Substitutions in a minibinder against an ABM domain-containing protein

The target is an ABM domain-containing protein.

Target sequence: MAKAYLQITLKINAPEREAATKVYTAYKEPFLSGISGAVSKELLVRDEDVQVLHGFTSEADAKAYLESDLFTNDVVVGLKDLLQAEPEIRIYSTF

Starting binder sequence: MEEKIREIKKDLEEIRKELKYLIKREKEQRGSEKGKEIKKELDKVVKLEELAQSMYKRMVENGDKPEDTVFWAYVLAKNILKMQEKLEKLMN

Co-folded model of the target and the binder:
């Protein structure tokens, strides 16, 4: 059960959505198996944007992931050319 | 928050200076297998620096400064500095 959620909201236009989904799919298992505290990863889709929703065992684990090579060097690099705006980041704790 | 934004600016100035230097160094190492690895890593740094600059510009111009997004921009700048240090070592 996740005790924290990291929401990364991305502006990606319809023609680029398939490429963004491939980045999401490519890095889902490395996230779940290699990132400390990772418990879930989902891609949420609506007309205006997409959101990668990450579940963590703690808020500290979510913050550590933002510092990780997997996120910075791989995921963000893979998404950079697909973005129409800067990512929005929000971290929530559950009660 | 204003202090984090000021530090982001300072780090981005350092990042840009170092990036210009690293780009020149990469040109000197083309044509080798090590040069291909250097180019690959340099391209990552270029993309991340562009994103960090865009995030900073939006913070300054729009005034919308969500705390978690500012935190990530701060961490991103620090990570770029670390990437540049590793890349310089690879070049040496």
């Amino acid at each position: 059960m996740a005790k924290a959620y990291l929401q990364i909201t991305l502006k990606i236009n319809a023609p680029e959505r398939e490429a963004a989904t491939k980045v999401y799919t490519a890095y889902k298992e490395p996230f779940l198996s290699g990132i400390s505290g990772a418990v879930s990863k989902e891609l949420l889709v609506r007309d205006e944007d997409v959101q990668v929703l990450h579940g963590f065992t703690s808020e500290a684990d979510a913050k550590a992931y933002l510092e990780s090579d997997l996120f910075t060097n791989d995921v963000v690099v893979g998404l950079k050319d697909l973005l129409q705006a800067e990512p929005e980041i929000r971290i929530y704790s559950t009660f | 928050m204003e202090e984090k934004i000021r530090e982001i600016k300072k780090d981005l100035e350092e990042i840009r200076k170092e990036l210009k230097y690293l780009i020149k160094r990469e040109k000197e190492q083309r044509g080798s297998e090590k040069g291909k690895e250097i180019k690959k890593e340099l391209d990552k740094v270029v993309k991340l620096e562009e994103l960090a600059q865009s995030m900073y510009k939006r913070m300054v111009e729009n005034g919308d400064k969500p705390e978690d997004t500012v935190f990530w921009a701060y961490v991103l700048a620090k990570n770029i500095l670390k990437m540049q240090e590793k890349l310089e070592k690879l070049m040496n």

Nothing here is measured in a lab: every structure and every outcome is a computed prediction.

1. The first variant is Trp72Ala, in the binder's third helix, where the tryptophan lies against the target's Leu66, Phe71, Val76 and Ile89. Compared with the starting design, it is predicted to be better, and it is carried forward. Of those partners the alanine keeps only Ile89, while the binder's Val75 now reaches the target's Leu66. Among its present neighbours, the bulky ring may keep the helix from settling comfortably.

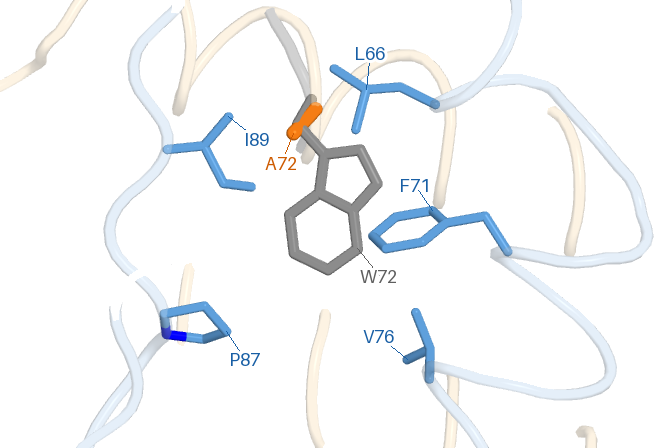
Trp72Ala beside the target's Leu66, Phe71, Val76, Pro87 and Ile89, with the old side chain gray, the new one orange and target residues blue. Each close-up shows one of several predicted models, with close polar atoms joined by dashes; the text goes by what most predictions agree on, which may be fewer bonds.

2. This variant combines Glu50Arg, Leu51Trp and Ser54Arg in the second helix with Asn79Leu in the third. Glu50 forms a salt bridge with the target's Lys80, and Leu51 rests on the same lysine. Ser54 hydrogen-bonds to the target's Glu86, and Asn79 to its Thr72 and Glu67 backbone. Under these substitutions, the predicted interface becomes much weaker, and they are dropped. No reliable bound arrangement emerges. A positive charge facing Lys80 and the loss of hydrogen bonding at position 79 are plausible causes, but neither is isolated.

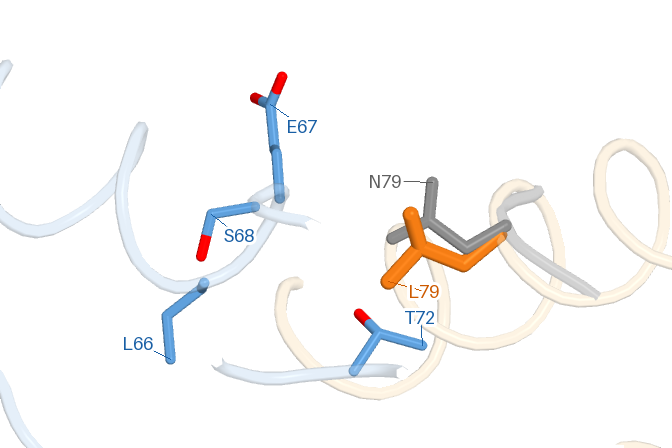
Asn79Leu, laid onto the earlier design's pose, near the target's Leu66, Glu67, Ser68 and Thr72.

3. Next come Lys4Gln, Leu48Ala, Phe71Tyr and Glu85Ala. The binder's Lys4 and Glu85 have no lasting target contact, Leu48 touches the target's Val76 and Val77, and Phe71 its Lys63 and Leu66. Judged against the best design so far, the set confers diminished predicted binding and is not kept. Tyr71 retains its partners and adds a hydrogen bond to the target's Glu67, but Ala48 loses Val77 and the binder's Lys47 stops packing against Lys80. Thinner cover over the valines may contribute.

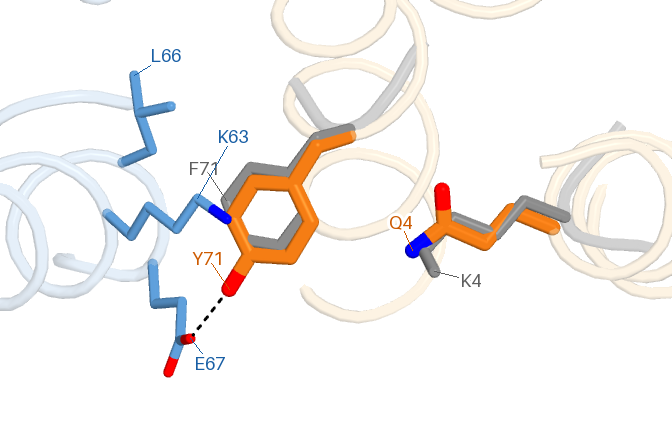
The variant with Phe71Tyr and Lys4Gln, shown with the target's Lys63, Leu66 and Glu67.

4. Lys47Phe replaces a second-helix lysine that lies along the target's Lys80 and forms a salt bridge with its Asp81. Relative to the best design so far, it seems in the prediction to strongly disfavor complex formation, and it is set aside. The ring covers the target's Val76, Val77 and Lys80, but the Asp81 bridge is gone, and the binder's Glu50 and Leu51 both leave Lys80. Leu51 now touches the target's Glu86, and Thr69 bonds to its Arg90. In this background, the new contacts apparently do not repay the lost charge pairs.

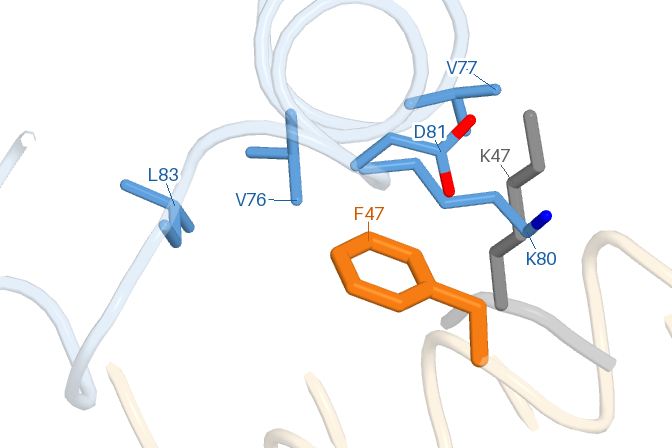
Lys47Phe among the target's Val76, Val77, Lys80, Asp81 and Leu83.

5. Pro66Tyr alters the loop before the third helix, where the proline only grazes the target's Arg90. Carrying it, the binder is expected to attach with about equal firmness, so the best design so far stands. The tyrosine lies against Arg90, as aromatic rings often do with arginine, but this contact alone seems to add little.

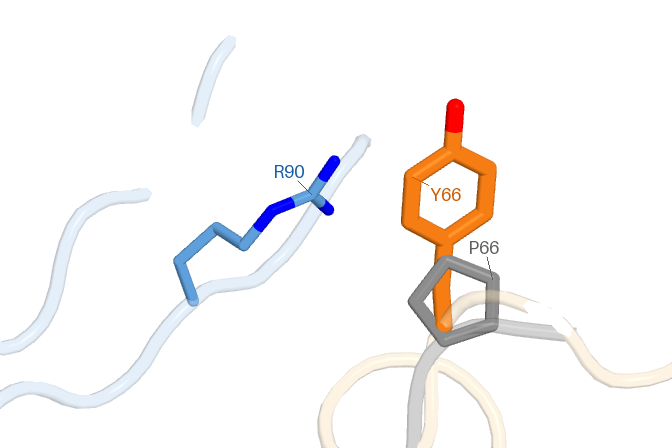
Pro66Tyr next to the target's Arg90.

6. Thr69Gln changes a third-helix residue that hydrogen-bonds to the backbone of the target's Ile89, in a strand. With this substitution, predicted binding improves, and it joins Trp72Ala in the best design so far. Glutamine keeps that bond and adds others to the target's Pro87 backbone and Arg90. Its longer reach and its amide, which both donates and accepts hydrogen bonds, probably suit this exposed backbone. The gain comes even though the binder's Arg58 loses a salt bridge with Glu88 and its Asp68 stops touching Ile89.

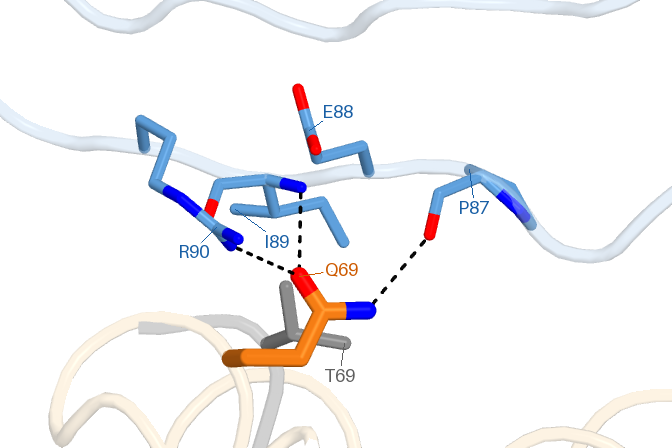
Thr69Gln alongside the target's Pro87, Glu88, Ile89 and Arg90.

7. Asn79Lys replaces the asparagine that hydrogen-bonds to the target's Thr72 and Glu67 backbone. Against the best design so far, it is computed to be worse and is discarded. Lysine still touches Thr72 and finds a salt bridge with the target's Asp69, but the hydrogen bonds disappear. The binder's Phe71 also loses Glu67, and its Met83 loses Asn73. A short amide probably holds this end of the helix in place better than a long, flexible charged group.

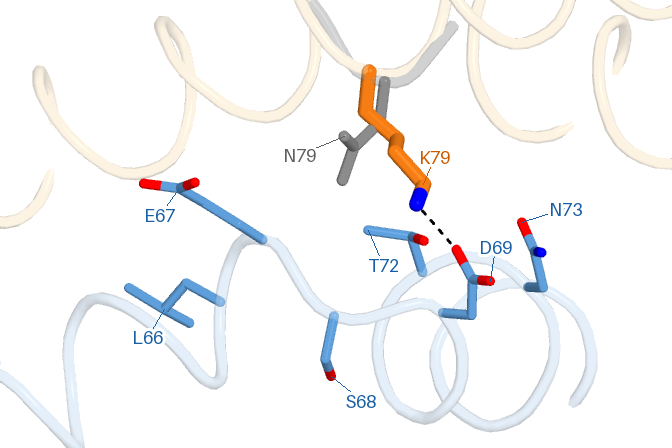
Asn79Lys near the target's Glu67, Asp69, Thr72 and Asn73.

8. Lys47Leu, Leu48Phe, Met55Gln and Met83Asn are made together. Lys47 meets the target's Lys80 and Asp81, Leu48 its Thr72, Val76 and Val77, Met55 its Glu86, and Met83 its Asn73. Under this combination, the modelled interface becomes far weaker, and the variant is dropped. It has no dependable placement on the target. Losing the Asp81 bridge or crowding the valines could be responsible, but the blame cannot be divided.

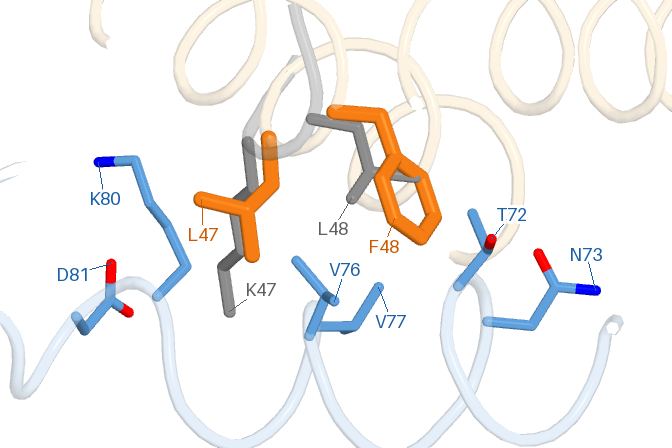
Leu48Phe and Lys47Leu, laid onto the earlier design's pose, by the target's Thr72, Val76, Val77, Lys80 and Asp81.

9. This variant carries Lys47Arg, Leu48Gln, Asp64Glu and Leu76Met. Lys47 and Leu48 have the partners just described, the loop residue Asp64 forms a salt bridge with the target's Arg90, and Leu76, in the third helix, brushes its Thr72. Judged against the best design so far, the set confers greatly diminished predicted binding and is not kept. The complex is too uncertain to read for contacts. The other swaps are conservative, so a polar glutamine against the valines is a natural, though unproven, suspect.

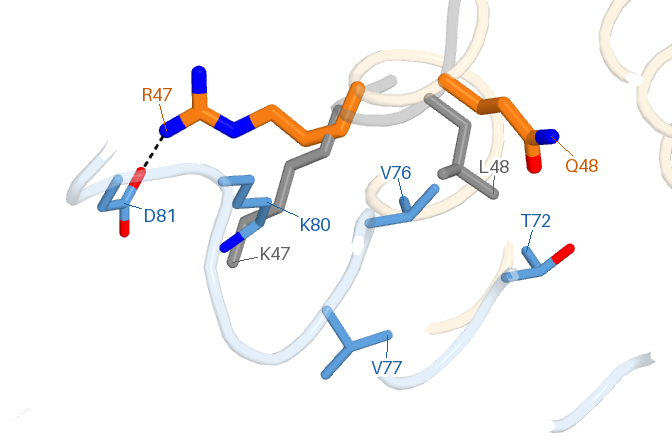
Lys47Arg and Leu48Gln with the target's Thr72, Val76, Val77, Lys80 and Asp81.

10. Next are Glu50Asp, Met55Phe, Arg58Lys and Asp68Glu. Glu50 pairs with the target's Lys80, Met55 touches its Glu86, and Arg58 forms a salt bridge with that glutamate. Asp68, in the third helix, lies against the target's Arg90 and Ile91 and bonds to the Ile91 backbone. Relative to the best design so far, the changes seem in the prediction to strongly disfavor complex formation, and they are discarded. Lys58 loses the salt bridge, yet Asp50 and Glu68 keep their interactions, Glu68 adds Ile89, and Phe55 extends to Pro87 and Ile89. These contacts do not explain so large a decline.

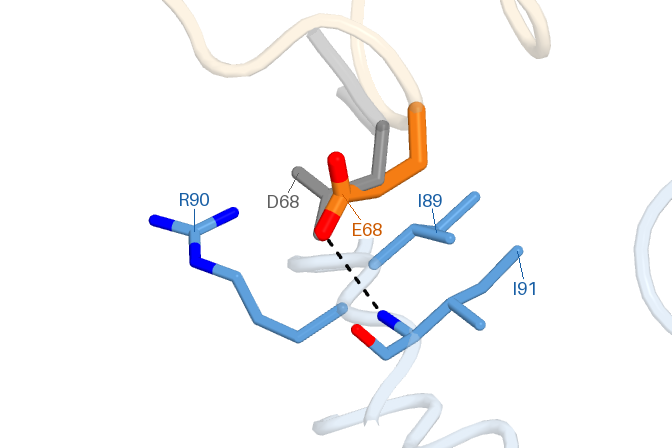
Asp68Glu against the target's Ile89, Arg90 and Ile91.

11. Arg58His changes only the second-helix arginine that rests on the target's Glu86 and pairs with its charge. Carrying it, the binder is predicted to attach about as firmly as before, and the arginine stays. Histidine still touches Glu86 and offers a hydrogen bond in place of the salt bridge, which suggests that a full positive charge is dispensable here.

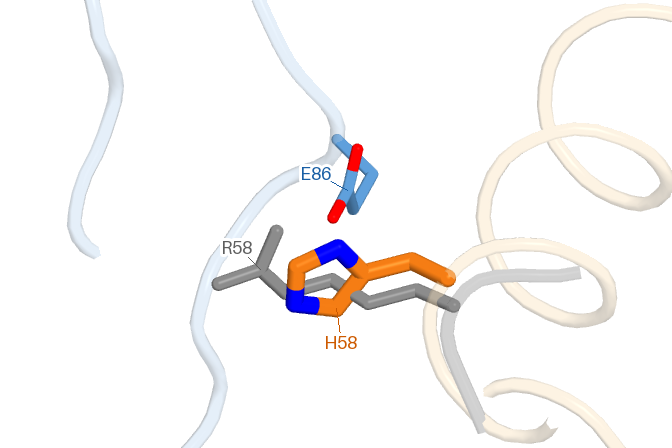
Arg58His beside the target's Glu86.

12. Val75Met lengthens a third-helix side chain that sits against the target's Leu66 and Glu67. With this substitution, predicted binding suffers badly, and the valine is retained. Methionine touches only Glu67, and the binder's Leu48 loses the target's Thr72. The space probably fits a compact side chain, with a longer one disturbing the packing around it.

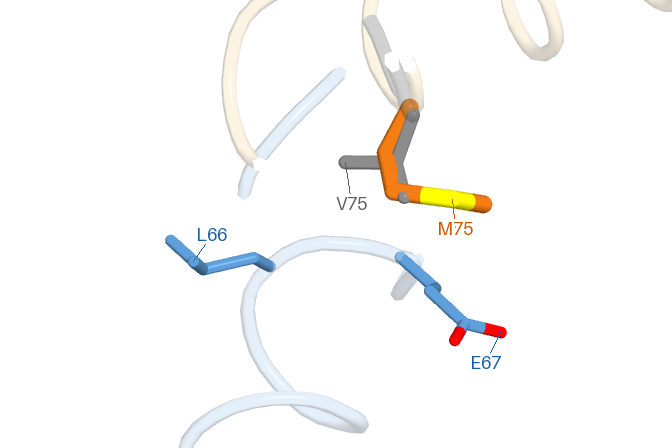
Val75Met near the target's Leu66 and Glu67.

13. Lys47Phe returns with Ser54Met, Arg58His and Met59Phe, all in the second helix. Lys47 meets the target's Lys80 and Asp81, Ser54 and Arg58 engage its Glu86, and Met59 has no regular partner. Against the best design so far, the variant is computed to be worse and is dropped. Phe47 again covers the valines and Lys80 without the Asp81 bridge, while the binder's Glu50 and Leu51 leave Lys80 and its Leu48 leaves Thr72. His58 bonds to Glu86, whereas Met54 only packs against Ala85 and Glu86. The resemblance to variant 4 suggests, without proving, a similar cost around Lys80.

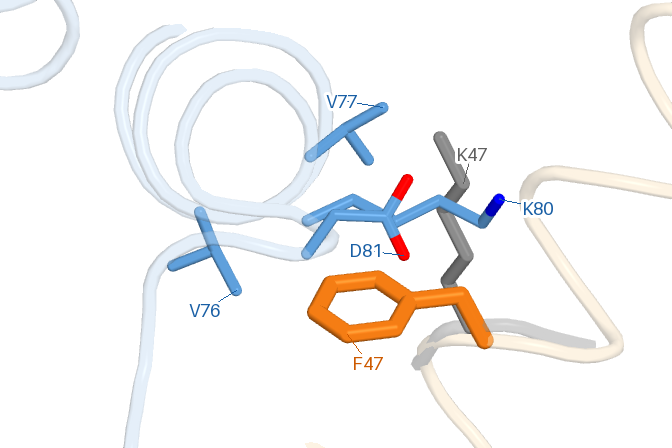
Lys47Phe with the target's Val76, Val77, Lys80 and Asp81.

14. This variant joins Lys47Arg, Leu48Phe, Arg58Val and Asn79Ser. Lys47 pairs with the target's Asp81 and Arg58 with its Glu86, Leu48 covers its Thr72, Val76 and Val77, and Asn79 bonds to its Thr72 and Glu67. Under these substitutions, the predicted interface becomes much weaker, and none is kept. No trustworthy bound structure results. Valine cannot hydrogen-bond through its side chain, serine may be too short, and phenylalanine may be too bulky, but their effects cannot be separated.

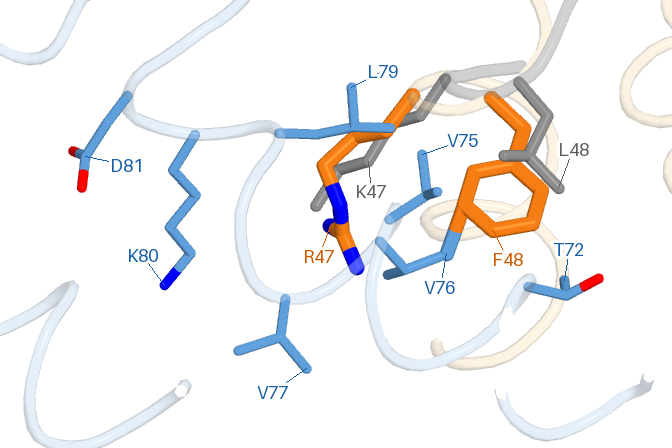
Leu48Phe and Lys47Arg near the target's Thr72, Val76, Val77, Lys80 and Asp81.

15. Phe71Asn replaces the binder's third-helix ring that lies across the target's Lys63, Leu66 and Glu67. Judged against the best design so far, it confers sharply diminished predicted binding and is discarded. Asparagine makes no lasting contact. The binder's Val75 loses Leu66 and its Asn79 loses the bond to Thr72, although Gln69 gains a touch on Glu88. The ring likely anchors the helix by covering the leucine and the nonpolar stems of its charged neighbours.

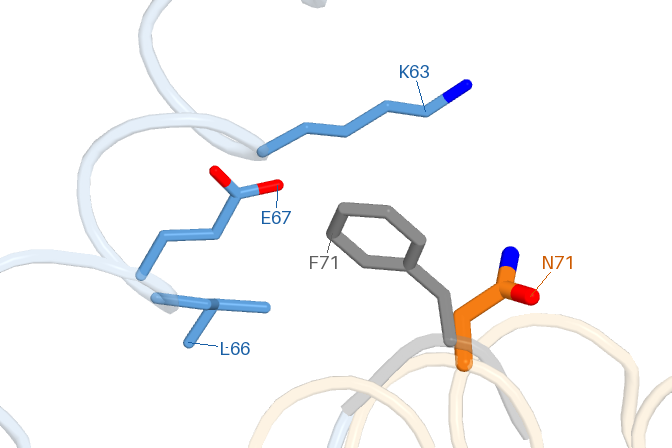
Phe71Asn facing the target's Lys63, Leu66 and Glu67.

16. Lys47Phe, Glu49His, Pro66Tyr and Ala72Trp are made together. Lys47 meets the target's Lys80 and Asp81, Pro66 touches its Arg90, and Ala72 its Ile89, while Glu49, in the second helix, has no steady partner. Relative to the best design so far, the set seems in the prediction to favor complex formation, and all of it is carried forward. Phe47 covers the target's Val76, Val77 and Lys80, and Trp72 lies against its Leu66, Phe71, Pro87 and Ile89. Tyr66 rests on Arg90 and now hydrogen-bonds to it and to the Ile89 backbone. His49 makes no lasting contact. The binder's Asp68 regains Ile89, while the Lys80 and Asp81 salt bridges go, along with Leu51's contact with Lys80 and Leu48's with Thr72. Phe47 and Trp72 each fared poorly before, so context evidently matters. Trp72 now touches Pro87 instead of Val76, perhaps a better seat, but no one substitution can take the credit.

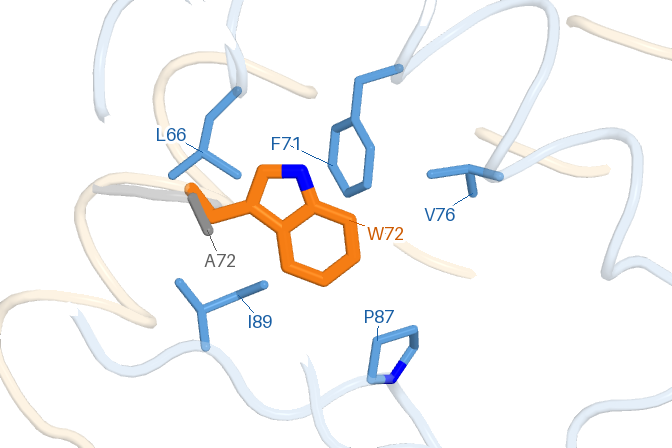
Ala72Trp among the target's Leu66, Phe71, Val76, Pro87 and Ile89.

17. This variant makes Phe47Asp, Arg58His, Gln69Ile and Trp72Phe. Phe47 and Trp72 have the packing just described, Arg58 pairs with the target's Glu86, and Gln69 bonds to the backbone of its Pro87 and Ile89. Carrying these changes, the binder is expected to attach far less firmly, and they are dropped. The prediction settles on no convincing complex. Since Arg58His was neutral alone, suspicion falls on the rest: aspartate brings charge to the valines, isoleucine has no amide for the backbone, and phenylalanine fills less space than tryptophan.

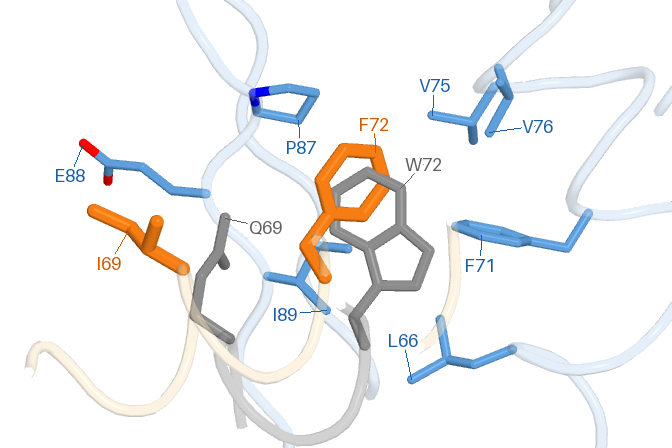
Trp72Phe and Gln69Ile near the target's Leu66, Phe71, Pro87, Glu88 and Ile89.

The best design overall is variant 16, predicted to be far better than the start and to form a well-defined interface. It carries Lys47Phe, Glu49His, Pro66Tyr and Thr69Gln, with the original Trp72 restored.

Final binder sequence: MEEKIREIKKDLEEIRKELKYLIKREKEQRGSEKGKEIKKELDKVVFLHELAQSMYKRMVENGDKYEDQVFWAYVLAKNILKMQEKLEKLMN

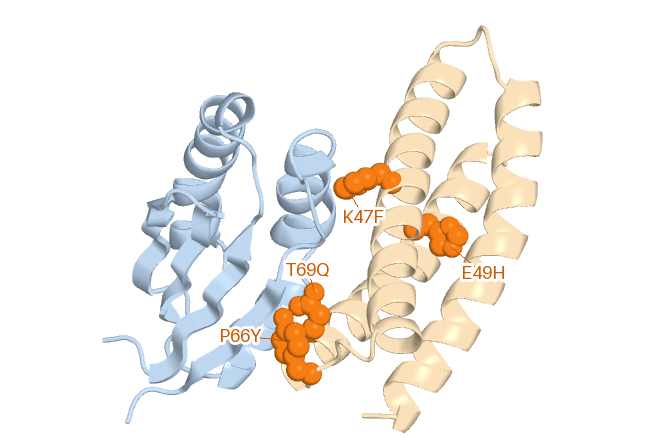
The whole final complex, with the target pale blue, the binder pale orange and the side chains that differ from the start as orange spheres.

Against the target's helices, the predictions favor an aromatic ring at binder position 71 and a compact valine at 75, around the target's Leu66 and Glu67, with asparagine at 79 bonding to Thr72 and the Glu67 backbone. They disfavor a small polar residue at 71, methionine at 75 and lysine at 79. Leucine at 48 appears to suit the target's Val76 and Val77, although its replacements were all tried alongside other changes.

Along the target's Glu86 to Ile91, the predictions favor hydrogen bonding, most clearly from glutamine at binder position 69 to the backbone. The best design also keeps Asp68 on the Ile91 backbone and Ser54 on Glu86, which accepts either arginine or histidine from position 58.

Phe47, Tyr66 and Trp72 are favored as a group, in a design that also has His49 and Gln69, and should not be assumed to help singly. Without that company, the predictions favor keeping the binder's Lys47 and Glu50 paired with the target's Asp81 and Lys80.